The target is a DUF3892 domain-containing protein from Bacillaceae. Its site combines a surface of β-strands with a neighboring loop and the C-terminal tail.

Target sequence: MQMEEITKIQRHPNGQIISFQTSTGRIISYQKAVMEANEGLLAGVSVDFDEEGFSQLADNYNQGSAFSDLPEIF

Starting design, an 84-residue minibinder: SILERQIRILEEIKAETVANAGNPALAEVYARAVVEDVGSPDSERLARSFLKLLPNIDDPAFAPTFLIKLIDLMIAHLEQKLAQ

Predicted structure:
């Protein structure tokens, strides 16, 4: 079974990532991506917690800022 | 100014999208309003891209939220131009 990858991101003007596009072309919300990462459906992505205790995505394949090297959807 | 007028129109469309987020099908209507009513080429381009990607949105209920955030991006771009 092939896992999907995250291939593009979309940022809010405040810098927060609000959505992702997957390798199959799906557009998913940040919360949906957290759920799918927890279910092991997204290659190279896991969930951790920020300093305020909220769930966030970690990018286990890339060094440095999470997702910052991916192109934007728009 | 033209930029200030464009921002006001975007804020109106955003407010309508927020008010009607309970009907996700209306996101398409509001994206078309951006295309037709704002007069900003950059905003029009983003709205047309949203319309093209709309079938790819995994959960239709997310569509209004996604559009609202894209309108925020459009406004931020116009505000940056206004400050120049």
């Amino acid at each position: 079974m092939q896992m999907e990858e995250i291939t593009k991101i979309q940022r809010h003007p405040n810098g927060q990532i609000i959505s992702f596009q997957t390798s199959t072309g799906r557009i998913i919300s940040y919360q949906k991506a957290v759920m799918e990462a927890n279910e092991g459906l997204l290659a190279g992505v896991s969930v951790d917690f920020d300093e305020e205790g909220f769930s966030q995505l970690a990018d286990n394949y890339n060094q440095g800022s999470a997702f910052s090297d991916l192109p934007e959807i728009f | 100014s033209i930029l200030e007028r464009q921002i006001r129109i975007l804020e109106e469309i955003k407010a309508e999208t927020v008010a009607n987020a309970g009907n996700p099908a209306l996101a398409e209507v509001y994206a078309r309003a951006v295309v037709e009513d704002v007069g900003s080429p950059d905003s029009e381009r983003l709205a047309r891209s949203f319309l093209k990607l709309l079938p790819n949105i995994d959960d239709p209920a997310f569509a209004p939220t996604f559009l609202i955030k894209l309108i925020d991006l459009m406004i931020a771009h116009l505000e940056q131009k206004l400050a120049q």

All structures and effects come from comparing computational predictions, not from measurement. Each trial is judged against the reference, the best design so far. Residues belong to the binder unless marked as the target's.

## Trial 1

A76F/H77R alters helix 4, where Ala76 touches target Pro13 and His77 has no stable partner. The pair yields a tighter predicted binder and becomes the reference. Phe76 keeps the proline contact, Asp72 reaches target His12, and Arg77 stays unengaged. An aromatic ring against proline may help, though neither swap is isolated.

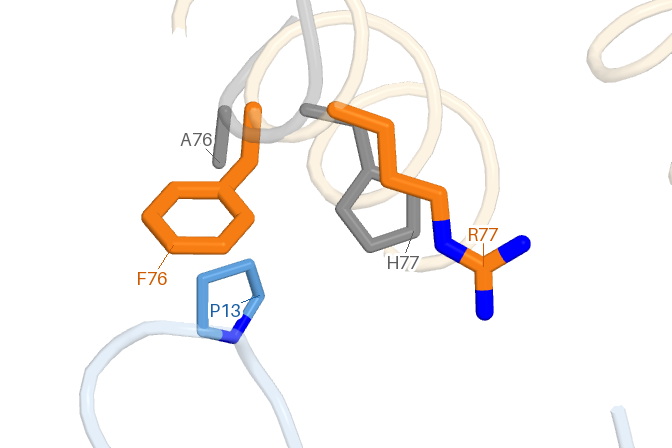
A76F/H77R with target Pro13, showing old side chains in gray, new ones in orange and the target in blue. Dashes in these pictures mark polar contacts in a single prediction; the text follows the consensus of the predictions, so the two can differ.

## Trial 2

In L53T/D58L/L70I, both original leucines touch target Phe74, while loop residue Asp58 forms a salt bridge with target Arg26 and a backbone hydrogen bond with target Ile27. This form is predicted to grip far less tightly. No reliable complex emerges to show which swap is responsible.

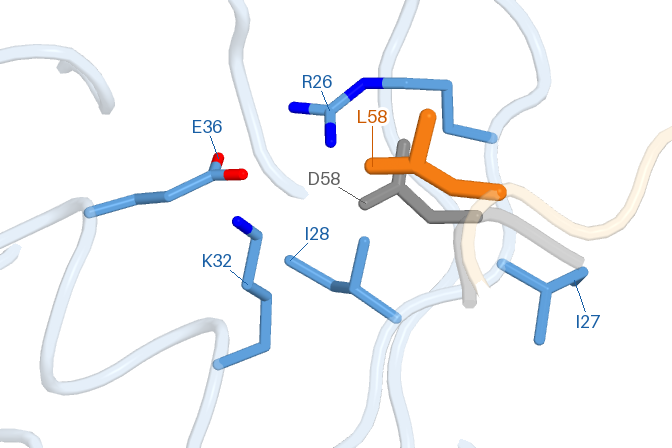
D58L, laid onto the earlier design's pose, with target Arg26, Ile27 and Ile28.

## Trial 3

N56F/L70I changes Leu70 again, along with Asn56 of helix 3, which hydrogen-bonds to the backbone of target Gly25 and Ile27. The variant shows much poorer predicted binding, and its placement is uncertain. Phenylalanine lacks asparagine's hydrogen-bonding amide, but L70I, shared with trial 2, is also suspect.

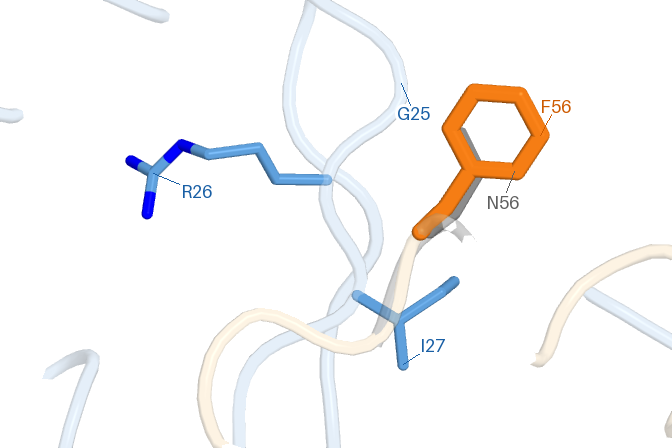
N56F beside target Gly25, Arg26 and Ile27.

## Trial 4

F62D/L70A replaces Phe62, which lies against target Ser19 and Ser29, and shortens Leu70 beside target Phe74. The computed call is strongly unfavorable. No dependable binding mode remains, possibly because helix 4 loses too much nonpolar surface.

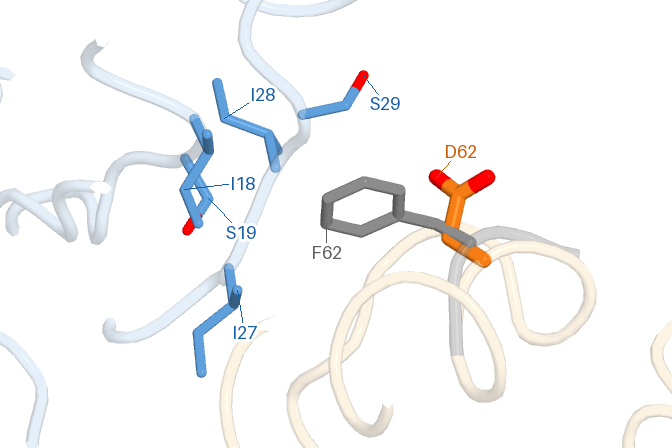
F62D near target Ser19, Ile28 and Ser29.

## Trial 5

S49V/I57L alters residues touching target Phe74 and Ile27, respectively. The predicted hold loosens. Both contacts persist, while Asp72 loses its hydrogen bond to target His12 and other contacts form. These mixed changes offer no clear explanation.

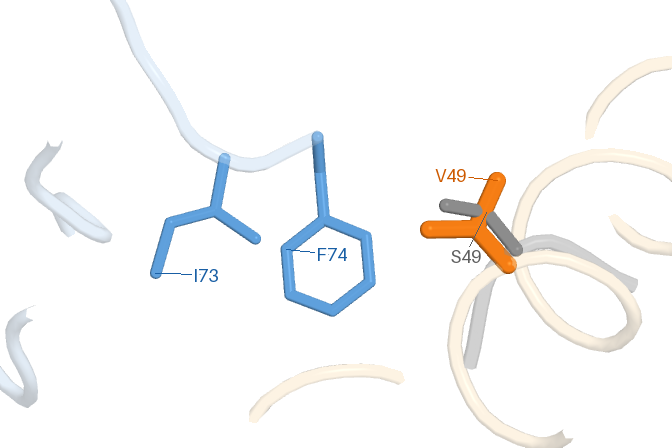
S49V beside target Ile73 and Phe74.

## Trial 6

S49P/L73V replaces Ser49, against target Phe74, and Leu73, which only grazes target Pro13. It yields a tighter modelled binder and is carried forward. Pro49 retains its partner, and Val73 rests on target His12 and Pro13. Since proline usually strains helices, valine is the likelier contributor, though this trial cannot separate them.

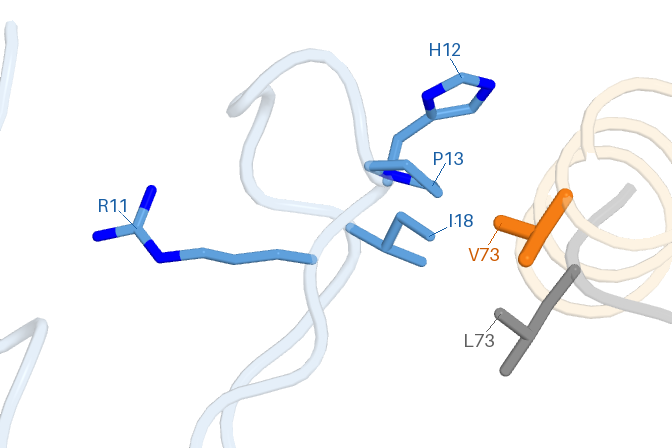
L73V near target His12 and Pro13.

## Trial 7

I57F/K69Q changes Ile57, on target Ile27, and Lys69, on target Ile18. This form is expected to grip far less tightly and cannot be placed reliably. A bulky ring at 57 might disturb the backbone bonds on either side, but K69Q could also contribute.

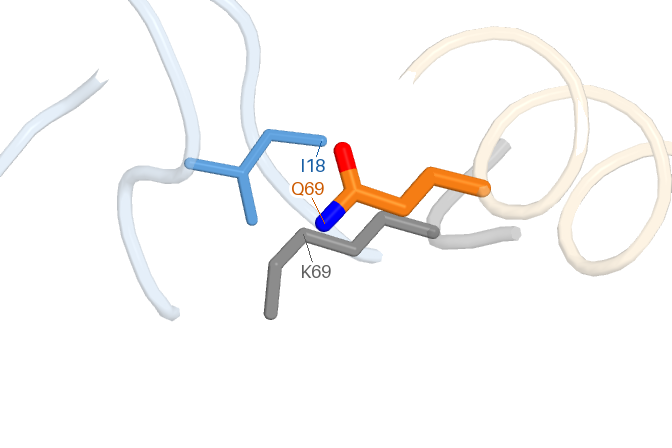
K69Q beside target Ile18.

## Trial 8

V73L alone restores leucine where valine meets target His12 and Pro13. The variant shows much poorer predicted binding, with no well-defined complex. This supports valine as the useful swap in trial 6.

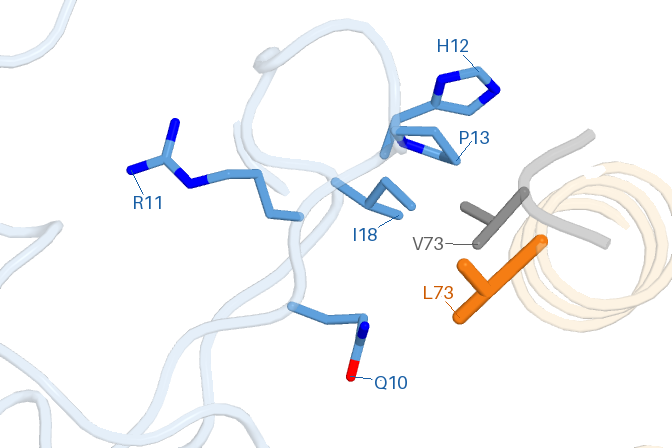
V73L near target His12, Pro13 and Ile18.

## Trial 9

K69A trims the lysine lying against target Ile18. The computed call is favorable, making this the reference. Ala69 keeps that contact, Phe66 gains a backbone hydrogen bond to target Gln10, and Leu53 and Asn56 settle against target Ile27. A small, helix-favoring residue may let helix 4 seat better.

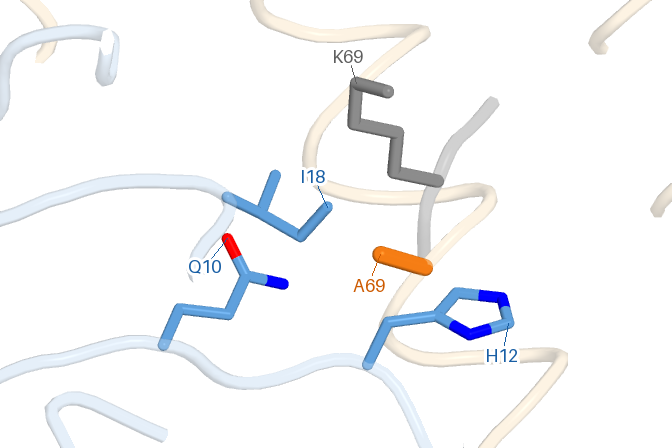
K69A with target Gln10, His12 and Ile18.

## Trial 10

V73L is repeated with Ala69 present, replacing the valine on target Pro13. The predicted hold loosens sharply. Leu73 merely brushes target Pro13 and Phe74, and Phe66 loses target Gln10, Ile18 and Ser29, suggesting that helix 4 shifts.

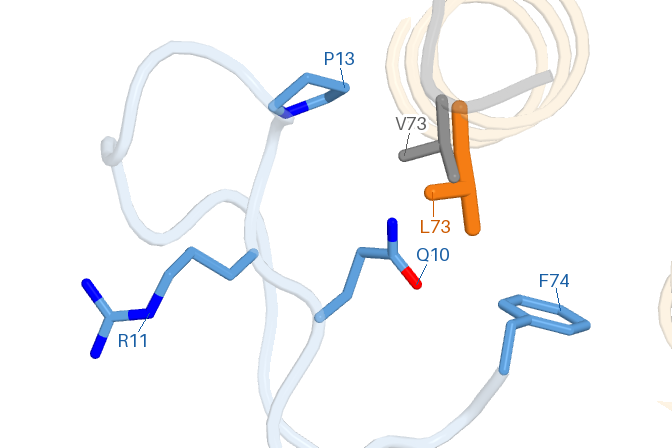
V73L with target Gln10, Pro13 and Phe74.

## Trial 11

P49S/F62D/V73R replaces Pro49, now scarcely reaching target Phe74, Phe62, on target Ser29, and Val73, on target Pro13. It yields a tighter predicted binder, the new reference. Ser49 regains target Phe74, Asp62 makes little contact, and Arg73 keeps target Pro13 while forming a salt bridge with target Glu72. Both that bridge and a proline-free helix 3 could help. Tolerance of F62D here points toward L70A as the problem in trial 4.

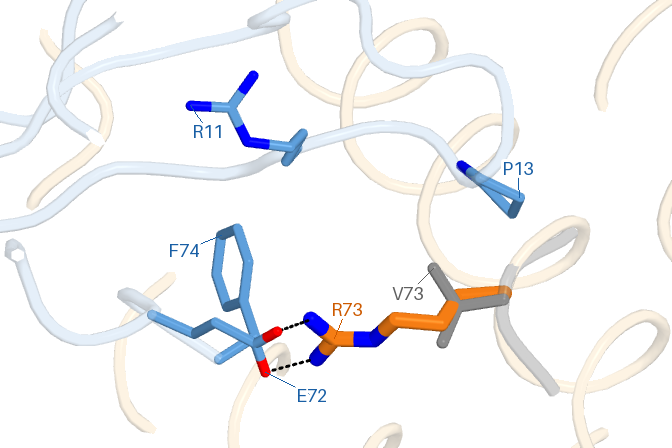
V73R with target Pro13 and Glu72.

## Trial 12

R73Q removes the charge from the residue spanning target Pro13 and Glu72. This form is predicted to grip about as tightly, and the reference stands. Gln73 keeps only the proline contact, suggesting that the salt bridge adds little.

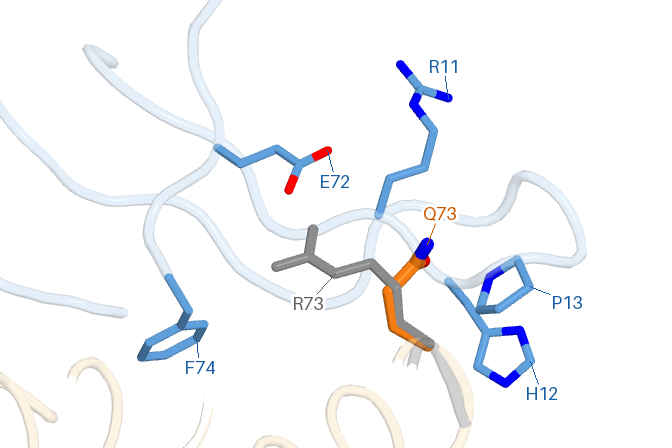
R73Q near target Pro13 and Glu72.

## Trial 13

L70M exchanges the leucine against target Phe74. The variant shows essentially unchanged predicted binding and is not kept. Met70 preserves the contact. Flexible methionine may fill leucine's space in a way that short alanine and β-branched isoleucine cannot.

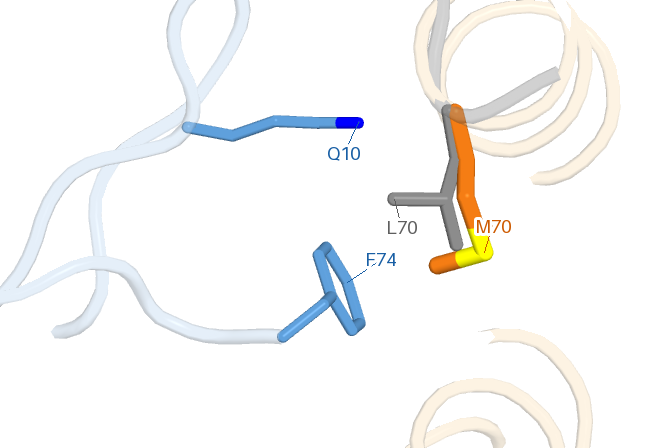
L70M with target Gln10 and Phe74.

## Trial 14

L46W/D58F changes Leu46, at the fringe of target Phe74, and Asp58, paired with target Arg26 but near the like-charged target Glu36. The computed call is neutral, so the reference stays. Trp46 remains peripheral. Phe58 keeps the backbone bond and lies against target Arg26, Ile28 and Lys32. New packing and reduced repulsion may offset the lost salt bridge.

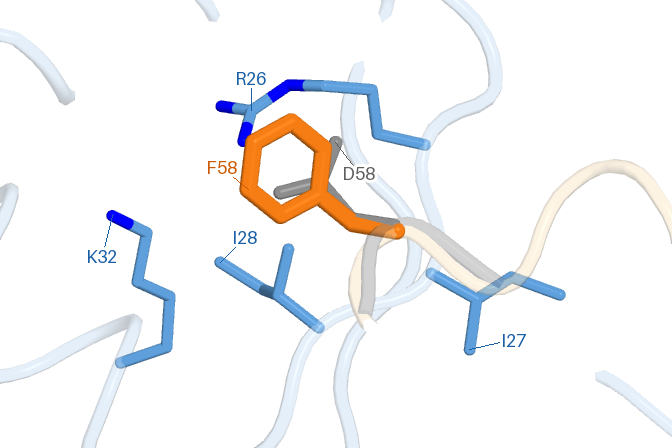
D58F with target Arg26, Ile27, Ile28 and Lys32.

## Trial 15

R32K/L53N/F66I alters Arg32, outside the interface, Leu53, on target Ile73 and Phe74, and Phe66, covering target Ile18, Ser19, Ile27 and Ser29. The predicted hold is about the same, and no swap is retained. Asn53 meets target Ile27 and Phe74, while Ile66 meets target Ser19 and Phe74. Its preserved backbone bond to target Gln10 may help the interface tolerate this repacking.

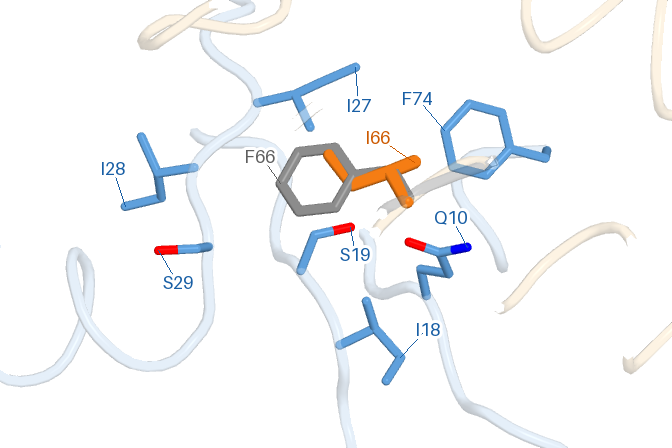
F66I among target Gln10, Ile18, Ser19, Ile27 and Phe74.

## Trial 16

R5E/S49R/I57V changes the noncontacting Arg5 and the residues on target Phe74 and Ile27. It yields a binder predicted to be roughly equivalent to the reference, which stays. Arg49 and Val57 keep those partners, and Arg73 adds a hydrogen bond to the backbone of target Phe74. Valine may suit position 57 because it shares isoleucine's β-branching, unlike leucine or phenylalanine.

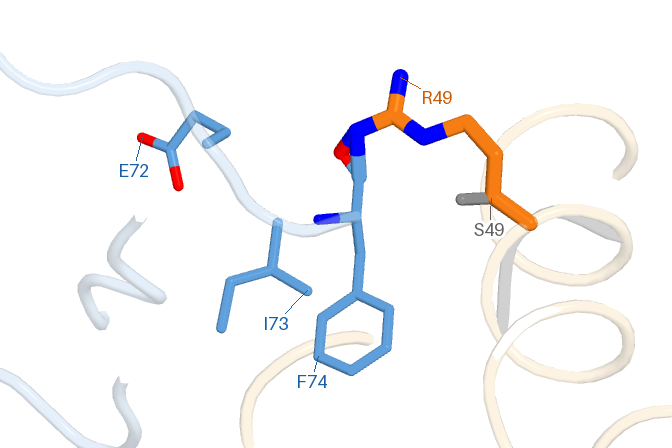
S49R beside target Glu72, Ile73 and Phe74.

## Trial 17

S49K/L53N alters two helix 3 residues touching target Phe74. This form is modelled to grip about as tightly and is not adopted. Both still reach the ring. As in trial 15, Asn53 trades target Ile73 for target Ile27, and Asn56 loses its bond to target Gly25, which therefore appears dispensable.

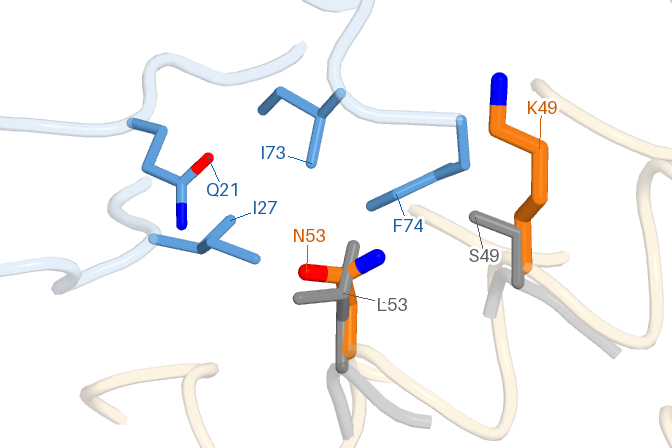
S49K/L53N with target Ile27, Ile73 and Phe74.

## Trial 18

S49M/A69S replaces residues on target Phe74 and Ile18, respectively. The variant shows similar predicted binding, leaving the reference in place. Both contacts survive, consistent with a permissive position 49 and with serine being small enough at 69.

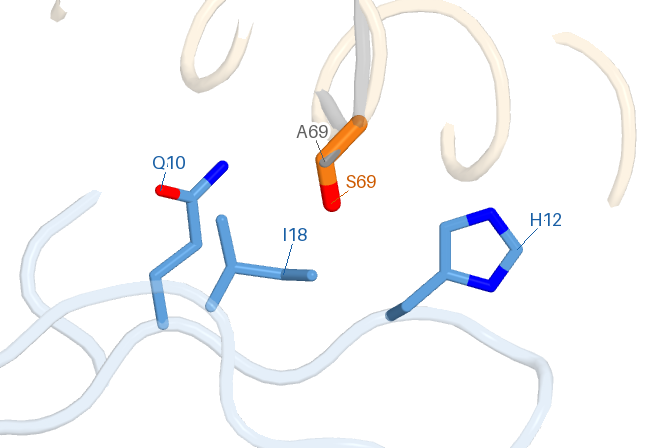
A69S near target Gln10, His12 and Ile18.

## Trial 19

R73F puts a ring where arginine meets target Pro13 and Glu72. The computed call is neutral, and arginine stays. Phe73 retains the proline contact without the salt bridge. Size alone thus cannot explain leucine's poor showing here.

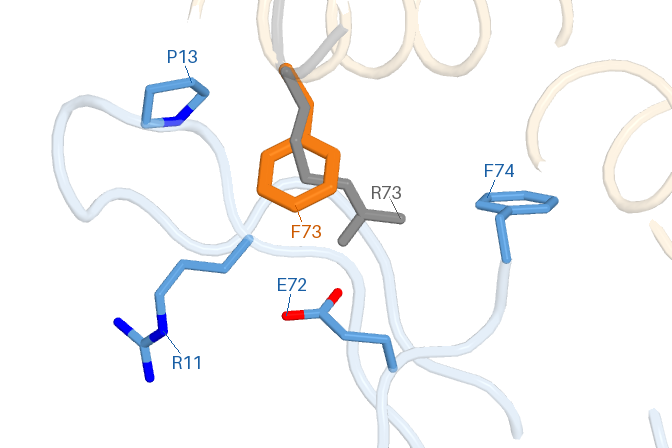
R73F with target Pro13, Glu72 and Phe74.

## What the predictions favor

The best design is that of trial 11, predicted to bind far better than the start and differing from it by F62D/K69A/L73R/A76F/H77R.

Final sequence: SILERQIRILEEIKAETVANAGNPALAEVYARAVVEDVGSPDSERLARSFLKLLPNIDDPADAPTFLIALIDRMIFRLEQKLAQ

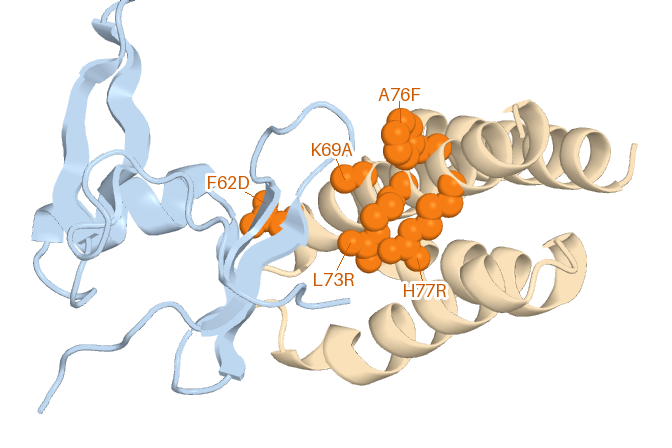
The final complex, with the target pale blue, the binder pale orange and side chains that differ from the start as orange spheres.

The predictions favor a binder whose backbone at positions 56 and 58 pairs with target Ile27, with isoleucine or valine between them. Position 58 accepts aspartate or phenylalanine. Target Phe74 is surrounded by Ser49, Phe50, Leu53 and Leu70. Of these, 49 accepts varied side chains and 53 tolerates asparagine, whereas 70 appears to need leucine or methionine.

Along helix 4, the favored pattern is phenylalanine or isoleucine at 66 over the target strands, a small residue at 69 against target Ile18, and contact with target Pro13 from Phe76 and position 73. That contact seems to matter more than charge at 73, where arginine, glutamine and phenylalanine perform alike.

The clearest choice to avoid is leucine at 73, and lysine at 69 fares worse than alanine. Isoleucine or alanine at 70, phenylalanine at 56, and leucine or phenylalanine at 57 also warrant caution, although each is tested only alongside other swaps.